The target is a putative cyclic phosphodiesterase from Roseobacter.

Target sequence: MDHNKPVPHSVWLCPQIGQGPPLTEEIAAYAQRFGTAVFEPHVTLLGDLRTAPQLTVAACRSLSGRLPKTTACISRVSQTADFFMSLFLDLDITEAVTSARAELASALGMALPQPFRPHLSLAYGLPAGEPGQQALQELSDRLVGQTLTLHELKVVFSAKEIAIEDWRAIHVEHLN

Starting binder sequence: MREDFKEFLEGFVEYVEEGDEEALRDYMFGFADDFDYESATVQQVNELFNVLEEYTDDFYDAIYDFENEFANRLDEAQ

All structures and binding effects described here are computed predictions, and none has been measured.

## Design 1: N72D

What does N72D do in the binder's fourth helix? The modelled interface stays about the same. N72 forms a hydrogen bond with the target's R61, and D72 turns this into a salt bridge. Pairing the charges brings no clear gain here, so the starting binder remains the parent sequence, the best so far and the basis for the next design.

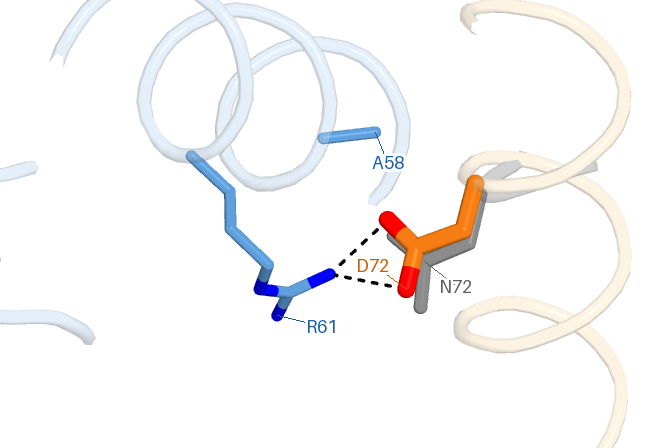
N72D is shown beside the target's A58 and R61, with the old side chain gray, the new one orange and target residues blue. These views use one predicted model apiece and draw its polar contacts as dashes; the text counts only contacts that most of the models share.

## Design 2: E53M

How does the binder respond to E53M in helix 3? The modelled interface improves, and the mutation enters the parent sequence. E53 only grazes the target's N4, A52 and P53, and M53 makes no consistent contact, so the contacts do not explain the gain. Removing a charge from beside a partly nonpolar surface may help.

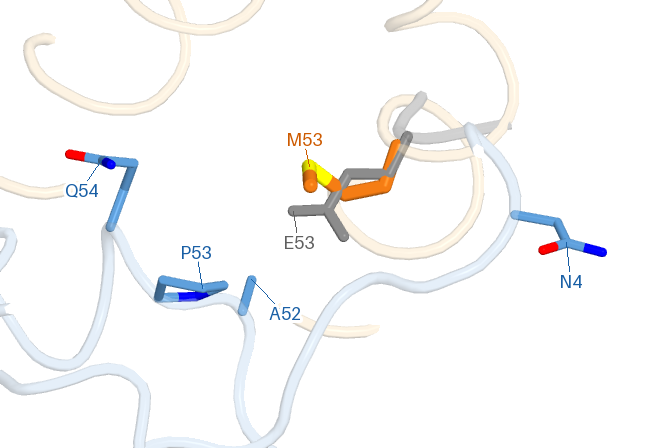
E53M with the target's N4, A52, P53 and Q54.

## Design 3: N68S

Does N68S in helix 4 make a difference? The modelled interface is essentially unchanged. The binder's N68 brushes the target's Q54, V57 and R61, while the shorter serine brushes only Q54. Those faint contacts appear dispensable, and the parent sequence keeps N68.

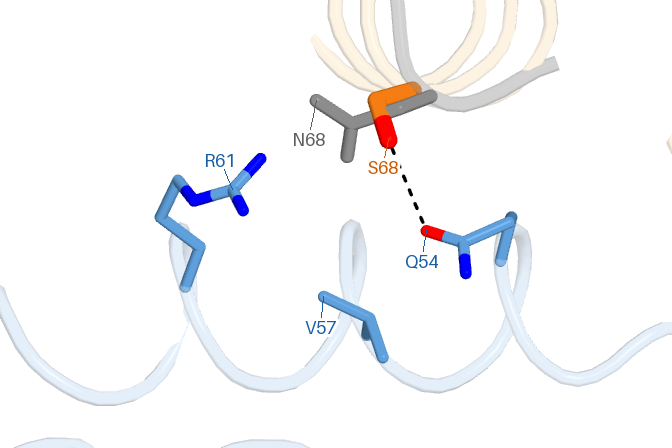
N68S near the target's Q54, V57 and R61.

## Design 4: Y64L

What follows from Y64L in helix 4? The modelled interface deteriorates. The binder's Y64 rests against the target's Q54, but with leucine the complex cannot be modelled reliably. Leucine has neither a ring nor a polar group, and may be a poorer neighbour for a glutamine amide. Y64 stays.

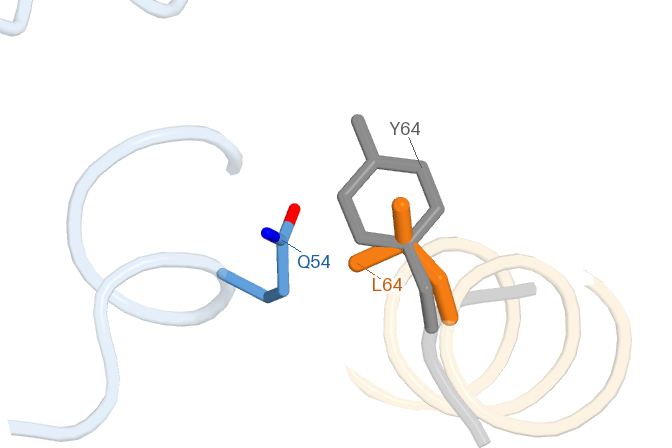
Y64L beside the target's Q54.

## Design 5: Q43H

How does Q43H in helix 3 fare? It makes the modelled interface deteriorate and is dropped. The binder's Q43 hydrogen-bonds to the backbone of G109, in a target loop. Histidine can also form hydrogen bonds, but its shorter, stiffer side chain may miss that partner. This remains a guess, because the variant has no dependable placement on the target.

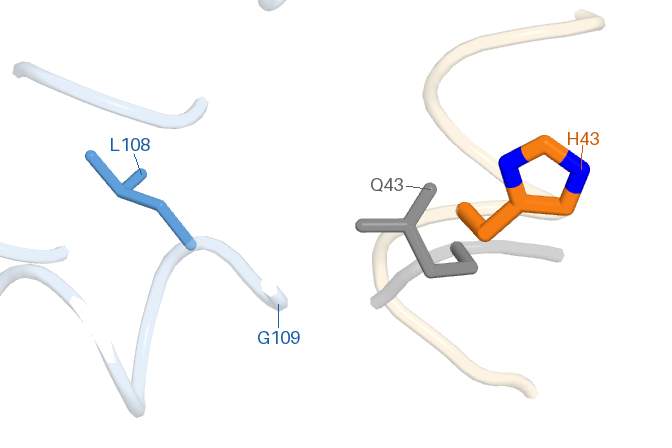
Q43H with the target's L108 and G109.

## Design 6: T56Y/N68S/N72D

What happens when T56Y/N68S/N72D alters helices 3 and 4 together? The modelled interface improves, and all three mutations join the parent sequence. The binder's T56 has no lasting contact, whereas Y56 just reaches the target's N4. S68 skims the target's Q54 and R61 but no longer V57, and D72 replaces the hydrogen bond to R61 with a salt bridge.

N68S and N72D were each neutral in earlier parent sequences, which makes T56Y a tempting explanation. It is not tested alone, however, so the gain belongs to the combination.

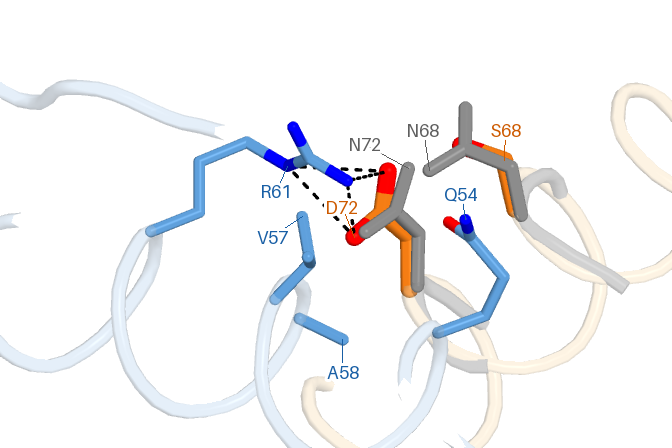
N72D and N68S with the target's Q54, V57, A58 and R61.

## Design 7: Y64N

What is the effect of Y64N in helix 4? There is little change in the modelled interface, and Y64 is retained. In this parent sequence the tyrosine both lies against the target's Q54 and hydrogen-bonds to it. Asparagine keeps only the hydrogen bond, suggesting that a polar partner can stand in for the ring. Elsewhere, the binder's M53 shifts from the target's A52 to N4 and K5, and the binder's D57 comes near the like-charged target residue D2.

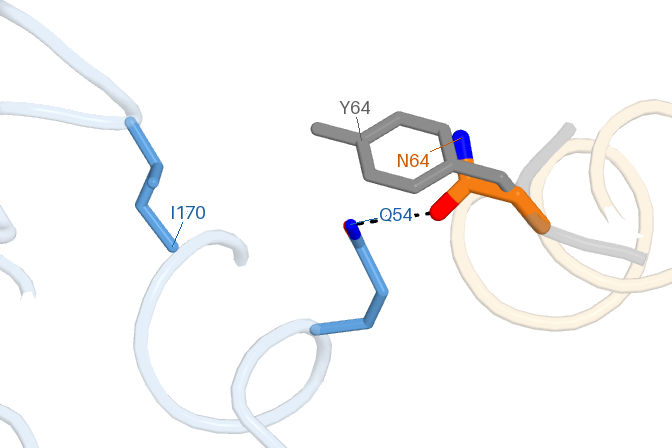
Y64N with the target's Q54 and I170.

## Design 8: D57N

Where does D57N in helix 3 lead? The modelled interface deteriorates sharply, so the parent sequence keeps its aspartate. The binder's D57 hydrogen-bonds to the target's H3, while the asparagine variant yields no trustworthy complex. Since the two side chains are nearly the same shape, the negative charge or the ability to accept hydrogen bonds at both oxygens may be what matters.

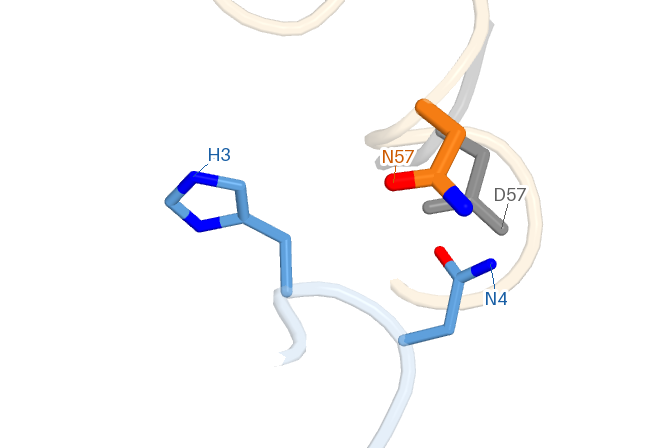
D57N near the target's H3 and N4.

## Design 9: E67M

What comes of E67M in helix 4? This mutation improves the modelled interface and is carried forward. Both glutamate and methionine lie against the target's Q54, but methionine does so without bringing a charge, which may suit the spot better. Other binder residues also gain contacts: Y56 hydrogen-bonds to Q54, A71 settles against it, and D75 meets the target's A58.

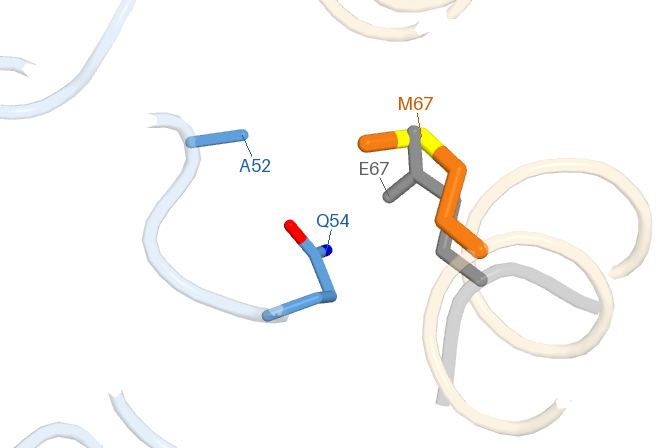
E67M with the target's A52 and Q54.

## Design 10: S68V

How does S68V in helix 4 affect the prediction? The modelled interface deteriorates severely, and no reliable binding arrangement emerges. The binder's S68 has only a glancing contact with the target's Q54, too little to explain such a loss. Serine and asparagine both serve here, so valine may be too nonpolar, or its branching near the backbone may strain the helix. Serine is kept.

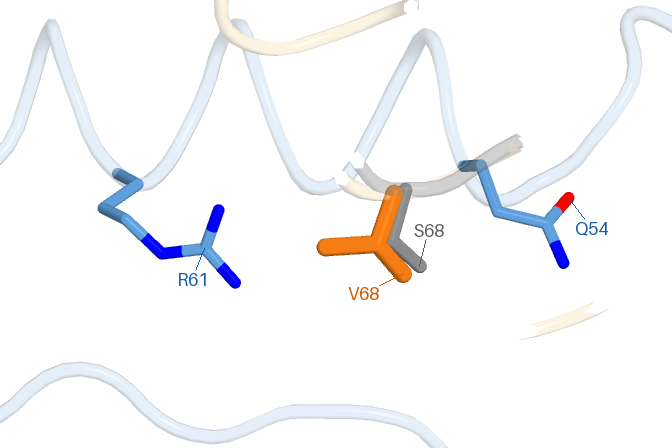
S68V, laid onto the earlier design's pose, with the target's Q54 and R61.

## Design 11: Y64L

What does Y64L do in the current parent sequence? Once again the modelled interface deteriorates, and the mutation is discarded. This time the binder's L64 can be placed, and it leans on the target's Q54 as tyrosine does. Touching Q54 is apparently not enough: unlike tyrosine and asparagine, leucine has no side-chain group that could hydrogen-bond to it.

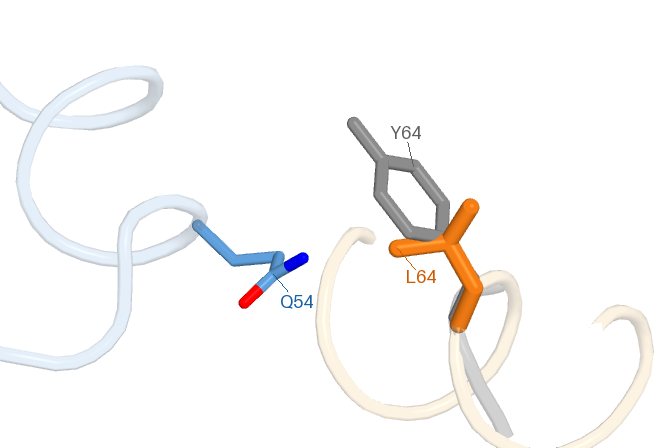
Y64L next to the target's Q54.

## Design 12: F49Y/E54R/Y56F

How does helix 3 respond to F49Y/E54R/Y56F? A large deterioration of the modelled interface follows, and none of these mutations is kept. In the parent sequence, the binder's F49 covers the target's A52 and L55, and its E54 lightly touches the target's N4. Its Y56 lies against the target's H3 and hydrogen-bonds to Q54.

The mutations add a hydroxyl at a nonpolar patch, reverse a charge, and remove a hydroxyl that can form hydrogen bonds. Any of these could hurt, but they come together and the resulting complex is too uncertain to separate them.

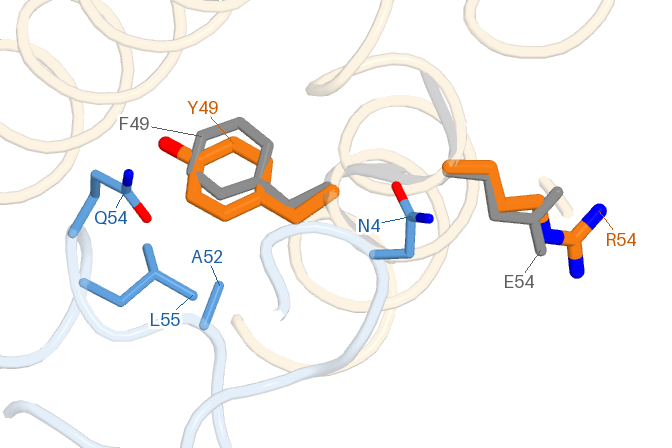
F49Y and E54R, laid onto the earlier design's pose, with the target's N4, A52, Q54 and L55.

## Design 13: Y64D

What does Y64D bring to helix 4? The modelled interface improves, making this the new parent sequence. The binder's D64 hydrogen-bonds to the target's Q54 where tyrosine rested against it, and the gain comes even though the binder's Y56 loses contact with the target's H3. With leucine unfavorable and asparagine neutral, the position seems to prefer a hydrogen-bonding partner, and a charged carboxylate may accept that bond especially well.

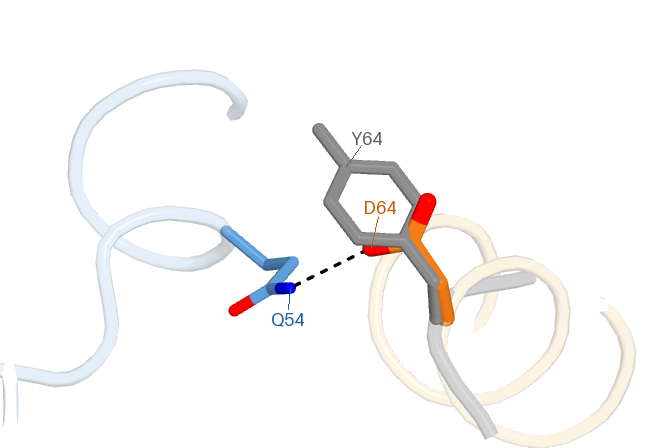
Y64D facing the target's Q54.

## Design 14: D72E

Does D72E in helix 4 shift the result? The modelled interface holds about steady. The binder's E72 preserves the salt bridge to the target's R61, and its longer chain also lies along A58 and R61. The added contact gives no clear benefit, perhaps because a more flexible side chain costs more to hold still. D72 remains.

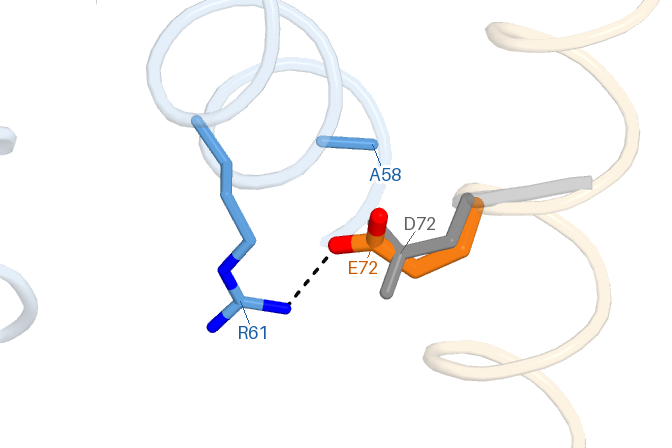
D72E with the target's A58 and R61.

## Design 15: N46M/F49V/D72I

What results from N46M/F49V/D72I, spread across helices 3 and 4? The modelled interface deteriorates greatly, with no credible placement of the binder, and the parent sequence stands. The binder's N46 had touched the target's T51 and L55 and hydrogen-bonded to the backbone of A52. F49 had covered A52 and L55, and D72 had paired with R61.

Methionine and isoleucine cannot reproduce those polar interactions, and valine offers much less surface than phenylalanine. The loss cannot be assigned to any one mutation.

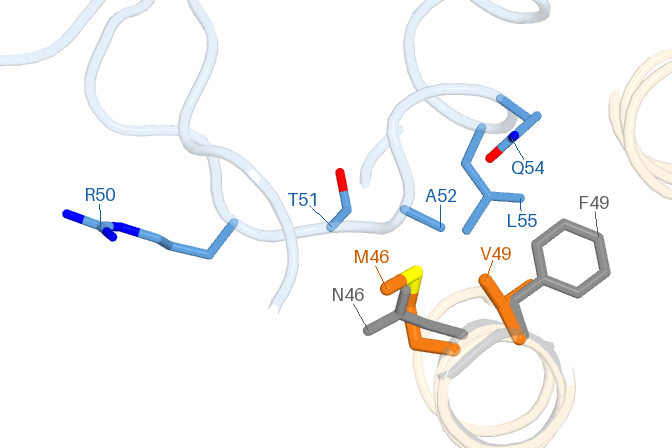
N46M and F49V, laid onto the earlier design's pose, with the target's R50, T51, A52, Q54 and L55.

## Design 16: D57L

How does D57L in helix 3 turn out? The modelled interface deteriorates by a wide margin, so D57 is retained. In this parent sequence the aspartate has no persistent target contact, while leucine lies against the target's H3, so the contacts do not account for the loss. Both D57L and D57N remove a negative charge, which may matter near the target's N-terminus or within the binder itself.

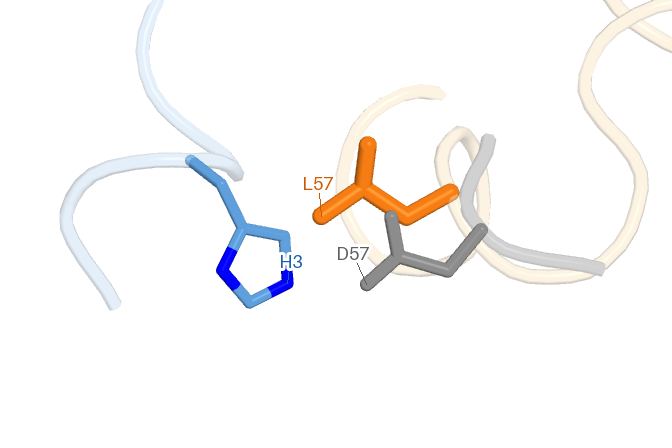
D57L beside the target's H3.

## Design 17: D75I

What changes with D75I in helix 4? The modelled interface improves, and the parent sequence takes up the mutation. The binder's D75 touches the target's A58 and hydrogen-bonds to S62. Isoleucine gives up that bond but covers both A58 and A59, and the binder's Y56 regains contact with the target's H3. The alanines offer a nonpolar helix surface that probably suits a hydrocarbon better than a carboxylate.

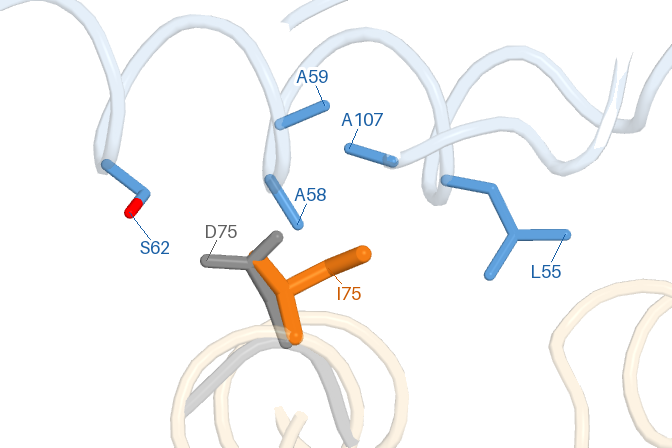
D75I with the target's L55, A58, A59, S62 and A107.

## Design 18: M67A

What is the consequence of M67A in helix 4? The modelled interface is much as before, and M67 stays. Alanine still touches the target's Q54, although the binder's N46 loses contact with the target's T51. Since so small a side chain does about as well, the earlier gain from E67M probably owes more to removing glutamate than to adding methionine.

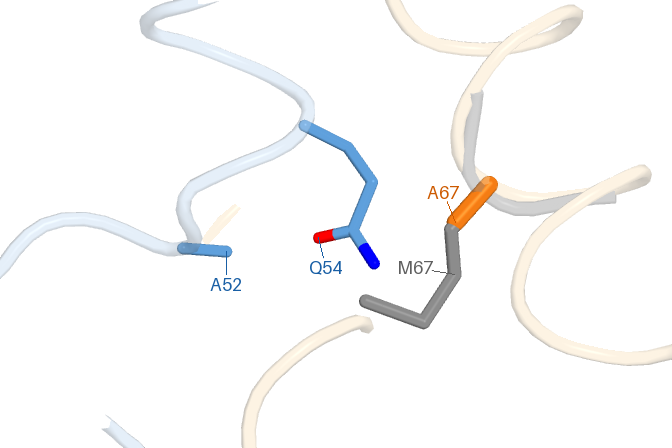
M67A near the target's A52 and Q54.

## The resulting binder

Design 17 is the best overall, carrying E53M/T56Y/Y64D/E67M/N68S/N72D/D75I. Its modelled interface is greatly improved over the starting binder's and is predicted with confidence.

Final binder sequence: MREDFKEFLEGFVEYVEEGDEEALRDYMFGFADDFDYESATVQQVNELFNVLMEYYDDFYDAIDDFMSEFADRLIEAQ

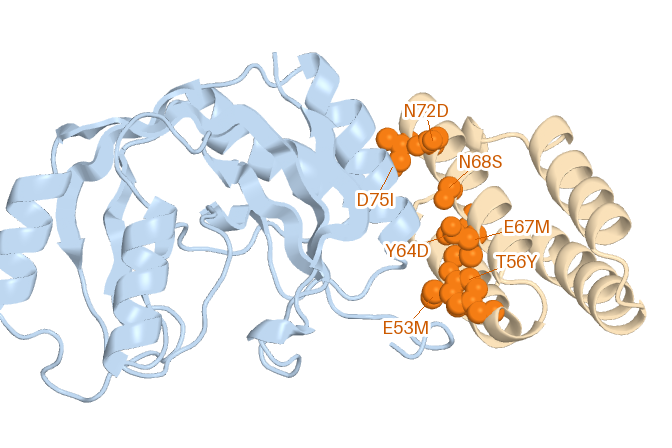
The whole final complex, with the target pale blue, the binder pale orange and side chains that differ from the start as orange spheres.

## What the predictions favor

The predictions favor nonpolar cover for the target's helix around L55. The binder's V42, F49 and A71 all meet L55, with V42 also reaching L108, while I75 covers A58 and A59. The binder's M53 lies against the target's P6 and A52. At binder position 67, uncharged methionine or alanine is preferable to glutamate.

Around this patch, they favor well-placed polar groups. The binder's Q43 and N46 hydrogen-bond to the target's backbone at G109 and A52. The target's Q54 bonds with the binder's D64 and Y56, and its R61 pairs with position 72, where aspartate, glutamate and asparagine all appear workable. At the target's N-terminus, the binder's Y56 and Y60 rest against H3, and D57 hydrogen-bonds to N4.

The binder changes to avoid, on these predictions, are loss of the acid at 57, leucine at 64, histidine at 43, valine at 68, and a return to acids at 53, 67 or 75. N46, F49 and Y56 are sensible to preserve, although their replacements are tested only in combinations.